Q: The target is a Suppressor of fused domain protein from Bacillota: MTRMEAQVHIENYLKSHNIRYAKNVDNGIPHITILYVNCDRCPDNILESCIWFYKDVMEARVYYDQTAANWCRISSHIPELMRLLNYINARVWPRTTDGMGNGLYMPSCLYTSRIYLTEDDRYDITLTSMIPYDFFELAPLESEDFITAYCPSLLDELSPAIFGVLFGRLDTEQTIEYIKKNILHEVD

The starting minibinder is: MKKKFLSDEAYELLEELVDLLFSDGVESIEEMYEAVENSGLDTDTEEFSEAFEVILRAFGRHPRRR

A: All structures and binding effects here are computed predictions, not laboratory measurements.

Q: The first step changes binder leucine 14 to tyrosine, phenylalanine 22 to tyrosine, serine 23 to threonine and arginine 61 to valine. Is that enhancing, neutral or detrimental?

A: Detrimental to predicted affinity. Originally, Leu14 and Phe22 cover hydrophobic target residues, and Arg61 forms salt bridges with target Glu48 and Asp124. Valine cannot make those bridges, but without a reliable model of the complex, the cause stays open.

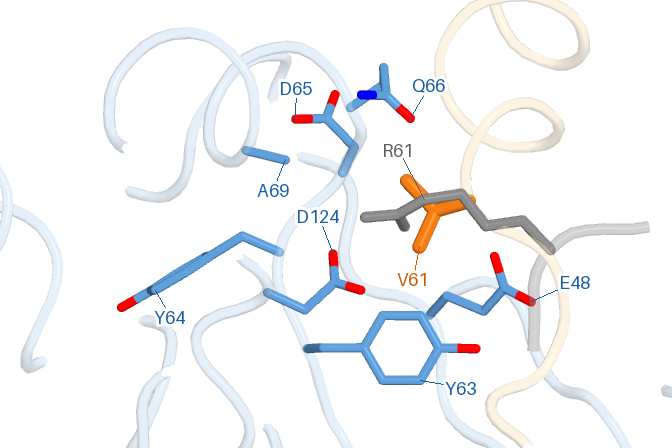
Arginine 61 to valine near target Glu48, Tyr63 and Asp124, with the old side chain gray, the new orange and target residues blue. Dashes in these pictures mark polar contacts in a single prediction; the description keeps to bonds found in a majority of the models.

Q: Do leucine 6, valine 18 and serine 23, each to tyrosine, plus arginine 65 to methionine, gain affinity?

A: No, predicted affinity is about the same. Tyr18 adds hydrogen bonds to the target backbone at Arg20 and Leu35, while Tyr6 and Tyr23 rest against target Asp44 and Arg20. Met65 loses arginine's hydrogen bond to target Tyr54, so gains and losses may cancel.

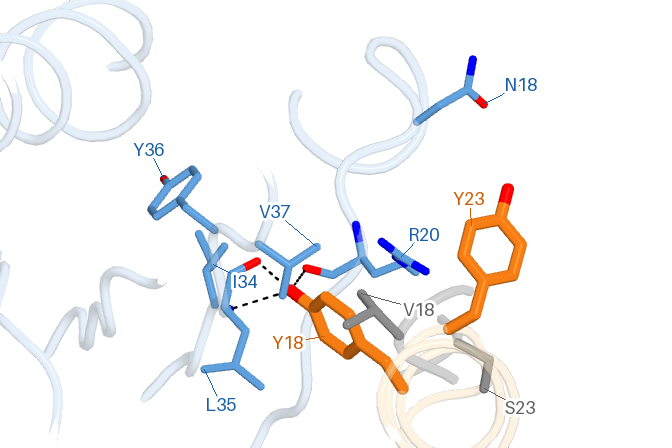
Valine 18 to tyrosine and serine 23 to tyrosine, near target Arg20, Leu35 and Val37.

Q: Is glycine 25 to glutamine expected to enhance or reduce affinity?

A: Expected to do neither. Binder positions 25 and 26 lose backbone hydrogen bonds to target Tyr21 and Lys23, perhaps offset by a new salt bridge from binder Asp24 to target Lys15.

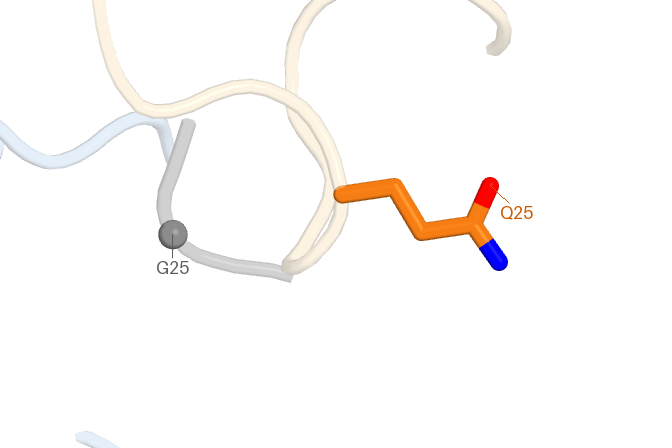
Glycine 25 to glutamine, with the old binder laid onto the new pose.

Q: I only have budget for variants that improve binding. Does lysine 4 to glutamate qualify?

A: It qualifies; predicted binding goes up, and this becomes the current lead. Lysine only grazes target Asn45, and glutamate has no steady partner. Contacts shift elsewhere, with binder Phe5 reaching target Ile46, but they don't clearly explain the gain.

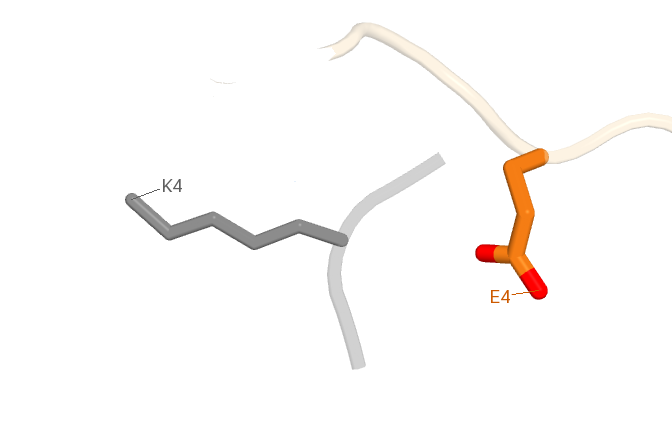
Lysine 4 to glutamate, with the old binder laid onto the new pose.

Q: Do lysine 3 to threonine and phenylalanine 5 to leucine make this a weaker binder?

A: No, a far stronger one by prediction, and both carry forward. Where Lys3 has no stable contact, Thr3 lies against target Trp71 and hydrogen-bonds to it through its backbone. Position 5 trades target Ile46 for Pro43 and Trp71, keeping Asp44. The binder's first two residues also engage target Asn70, suggesting that the pair anchors the whole N-terminus.

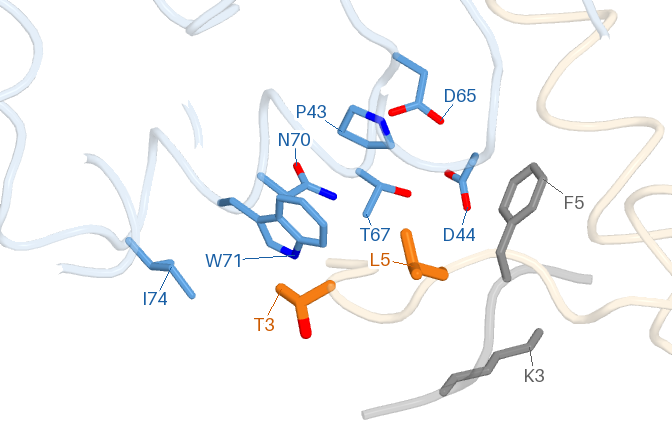
Lysine 3 to threonine and phenylalanine 5 to leucine, near target Pro43, Asp44 and Trp71.

Q: How would you classify leucine 5 to aspartate?

A: Strongly detrimental to predicted binding, with no dependable pose. Aspartate probably suits leucine's site poorly, bringing a negative charge beside target Asp44 and little nonpolar surface for Pro43 and Trp71.

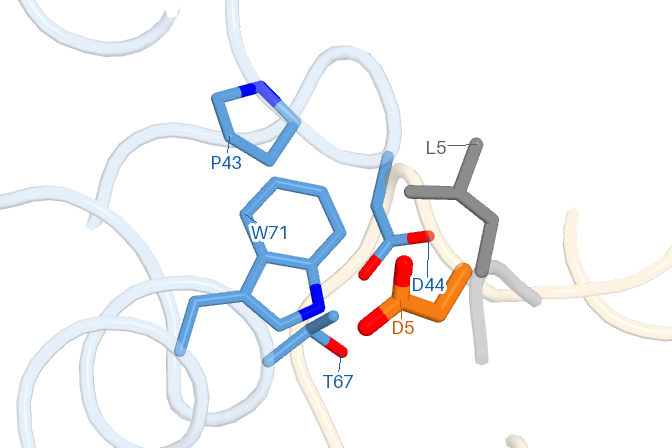
Leucine 5 to aspartate, laid onto the earlier pose near target Pro43, Asp44 and Trp71.

Q: Is lysine 2 to arginine a gain-of-affinity substitution?

A: No, computed affinity is essentially unchanged, so lysine stays. Arginine drops the hydrogen bond to target Thr67 but preserves the positive charge and the backbone bond to target Asn70, which may suffice.

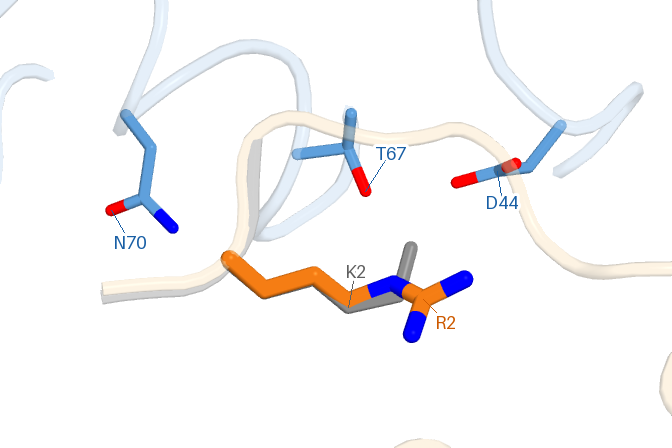
Lysine 2 to arginine, near target Asp44, Thr67 and Asn70.

Q: Should lysine 2 to arginine with glutamate 31 to glutamine enhance or reduce affinity?

A: It is expected to reduce it greatly, and the binder's placement becomes uncertain. Since Arg2 alone is neutral, this implicates Gln31, alone or in combination. Binder Glu31 has no steady target partner, so contacts don't explain the loss.

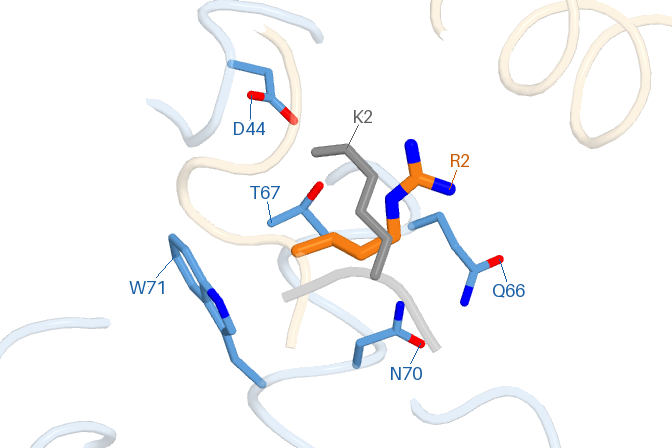
Lysine 2 to arginine, laid onto the earlier pose near target Asp44, Thr67 and Asn70.

Q: Do lysine 2 to glutamate, leucine 6 to aspartate, arginine 57 to glutamine and arginine 65 to alanine earn a place in my budget?

A: They don't; predicted binding falls sharply. Glu2 lets go of target Thr67 and Asn70, Asp6 leaves target Asp44, and Gln57 lacks arginine's salt bridge to target Glu48. Position 65 shifts from target Tyr54 to Trp52. A more negative binder may suit these acidic patches poorly, though no substitution is isolated.

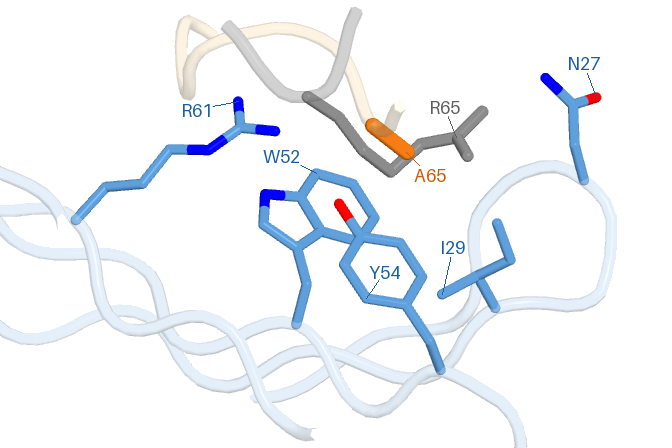
Arginine 65 to alanine, near target Trp52 and Tyr54.

Q: Do glutamate 4 to glutamine, leucine 5 to histidine, arginine 57 to tyrosine and arginine 65 to tyrosine weaken binding?

A: Yes, modelled binding is far weaker. The new residues hydrogen-bond to target Thr67, Asp44, Asp124 and Asp26, respectively. That apparently cannot repay losing the Arg57 salt bridge, Leu5's contact with target Pro43, and the backbone bonds from binder Lys2 and Thr3.

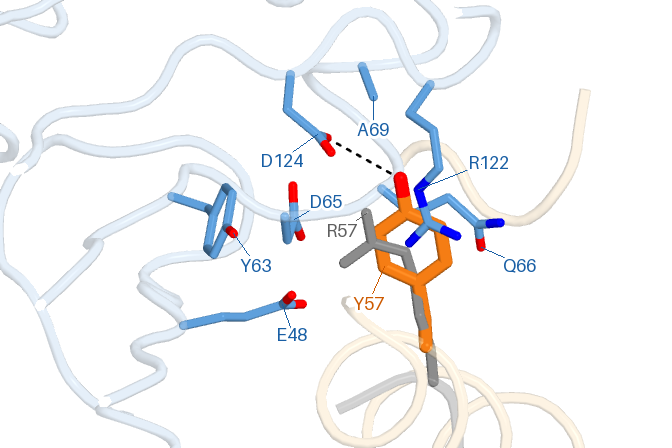
Arginine 57 to tyrosine, near target Glu48, Gln66 and Asp124.

Q: Classify lysine 2 to glutamate, leucine 14 to phenylalanine, glutamate 27 to leucine and valine 54 to serine together.

A: Very detrimental in the prediction, which gives no trustworthy pose. Phenylalanine might crowd Leu14's site on target Val37 and Ile46, or Glu2 might unsettle the N-terminus, but the effects can't be separated.

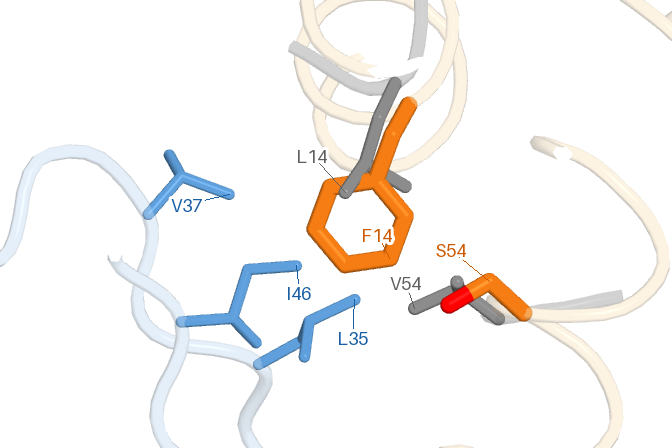
Leucine 14 to phenylalanine and valine 54 to serine, laid onto the earlier pose near target Leu35, Val37 and Ile46.

Q: Does aspartate 24 to asparagine gain affinity?

A: No, it greatly reduces predicted affinity. In the current lead, Asp24 touches target Lys15 and forms a salt bridge with Arg20. Asparagine is similar in size but neutral, so lost attraction is plausible, although the variant cannot be placed reliably.

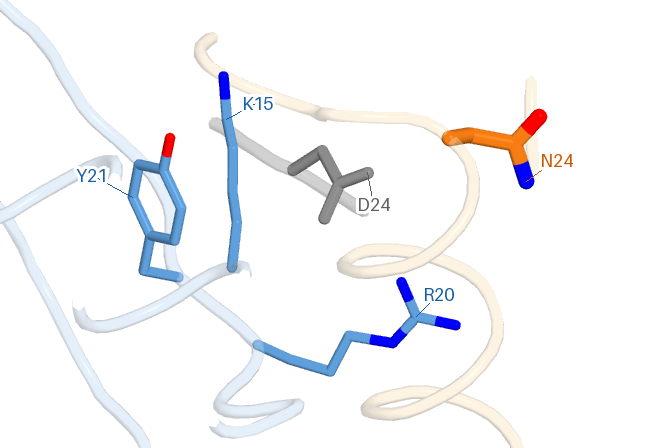
Aspartate 24 to asparagine, laid onto the earlier pose near target Lys15, Arg20 and Tyr21.

Q: What is expected of leucine 14 to valine with aspartate 24 to isoleucine?

A: Affinity is expected to fall. The shorter Val14 hardly reaches target Val37 and Ile46, and Ile24 loses aspartate's contacts, so both may contribute. The contacts don't explain why this costs less than Asn24 alone.

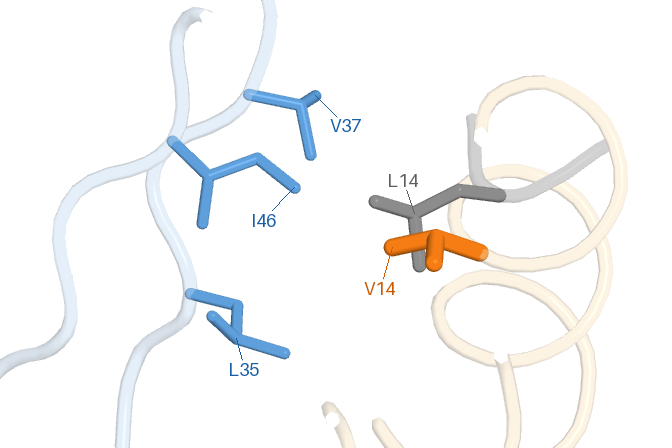
Leucine 14 to valine, near target Leu35, Val37 and Ile46.

Q: Does leucine 5 to methionine with arginine 65 to methionine qualify for my budget?

A: It doesn't; predicted binding goes down. Met5 keeps target Asp44 and Trp71 but misses Pro43, and Met65 only brushes target Tyr54, where arginine rests. Branched leucine may fit better, though either substitution could be responsible.

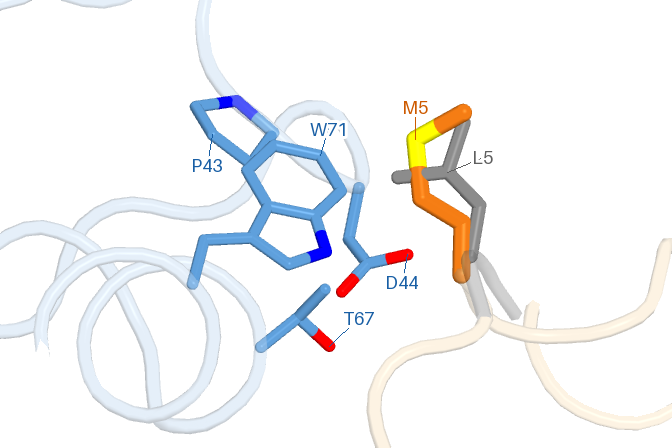
Leucine 5 to methionine, near target Pro43, Asp44 and Trp71.

Q: Is the binder weaker with tyrosine 11 to methionine, aspartate 24 to glutamine, valine 26 to alanine and alanine 58 to leucine?

A: Yes, it is predicted to be much weaker, with no convincing bound arrangement. Possible causes include losing Tyr11's hydrogen bonds to target Asn38, removing Asp24's charge, shortening Val26 beside target Ala22, and crowding target Leu35 at position 58.

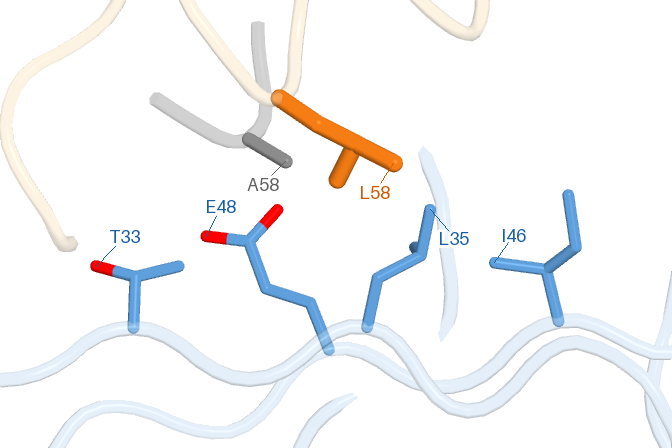
Alanine 58 to leucine, near target Thr33, Leu35, Ile46 and Glu48.

Q: Are lysine 2 to arginine, glycine 25 to glutamine, histidine 62 to glycine and proline 63 to lysine together enhancing, neutral or detrimental?

A: Enhancing, by prediction, and all four join the current lead. Arg2 keeps lysine's hydrogen bonds and adds a salt bridge to target Asp44. Gly62 replaces histidine's packing against target His31 and Trp52 with a backbone hydrogen bond to Trp52. Gln25 loses glycine's bond to target Tyr21, and Lys63, like proline, makes little contact.

Arg2 and Gln25 are each neutral alone in earlier steps, so the gain may come from a more flexible C-terminal backbone or from the combination.

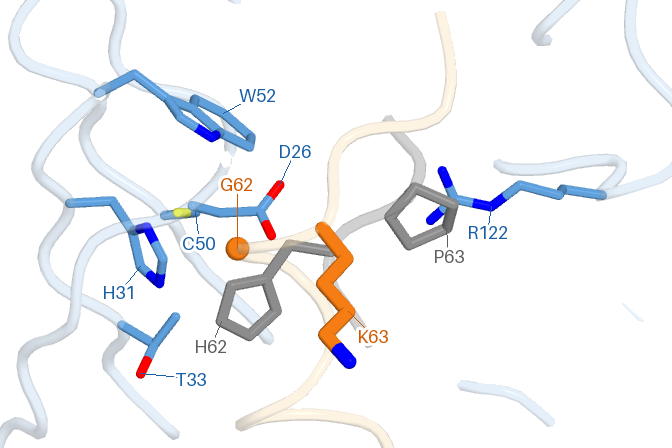
Histidine 62 to glycine and proline 63 to lysine, near target Asp26, His31 and Trp52.

Q: Which design is best overall?

A: This last one, with a confidently modelled interface and far better predicted binding than the start. It carries Arg2, Thr3, Glu4, Leu5, Gln25, Gly62 and Lys63: MRTELLSDEAYELLEELVDLLFSDQVESIEEMYEAVENSGLDTDTEEFSEAFEVILRAFGRGKRRR

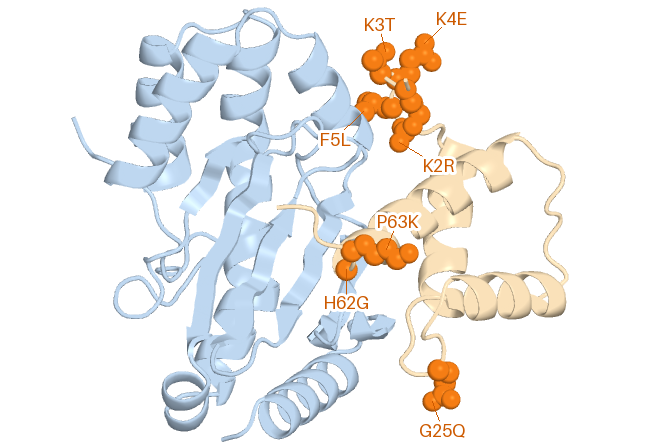
The final complex, with the target pale blue, the binder pale orange and side chains that differ from the start as orange spheres.

Q: What does this target want from a binder?

A: The predictions favor an N-terminus fitted against target Pro43, Asp44, Asn70 and Trp71, with lysine or arginine at binder position 2, threonine at 3 and leucine at 5. In the middle, the favored designs keep binder Leu14, Phe22 and a small Ala58 on the hydrophobic surface around target Leu35, with binder Tyr11 hydrogen-bonding to target Asn38.

They also pair charges: binder Asp24 with target Lys15 or Arg20, and binder Arg57 and Arg61 with target Glu48 and Asp124. Glutamates at binder positions 4 and 31 appear favored despite having no steady contacts.

The clearest things to avoid are aspartate at 5 and asparagine at 24. Resizing Leu14 or replacing Arg57 or Arg61 also accompanies weaker predicted binding, though that evidence comes only from combined substitutions.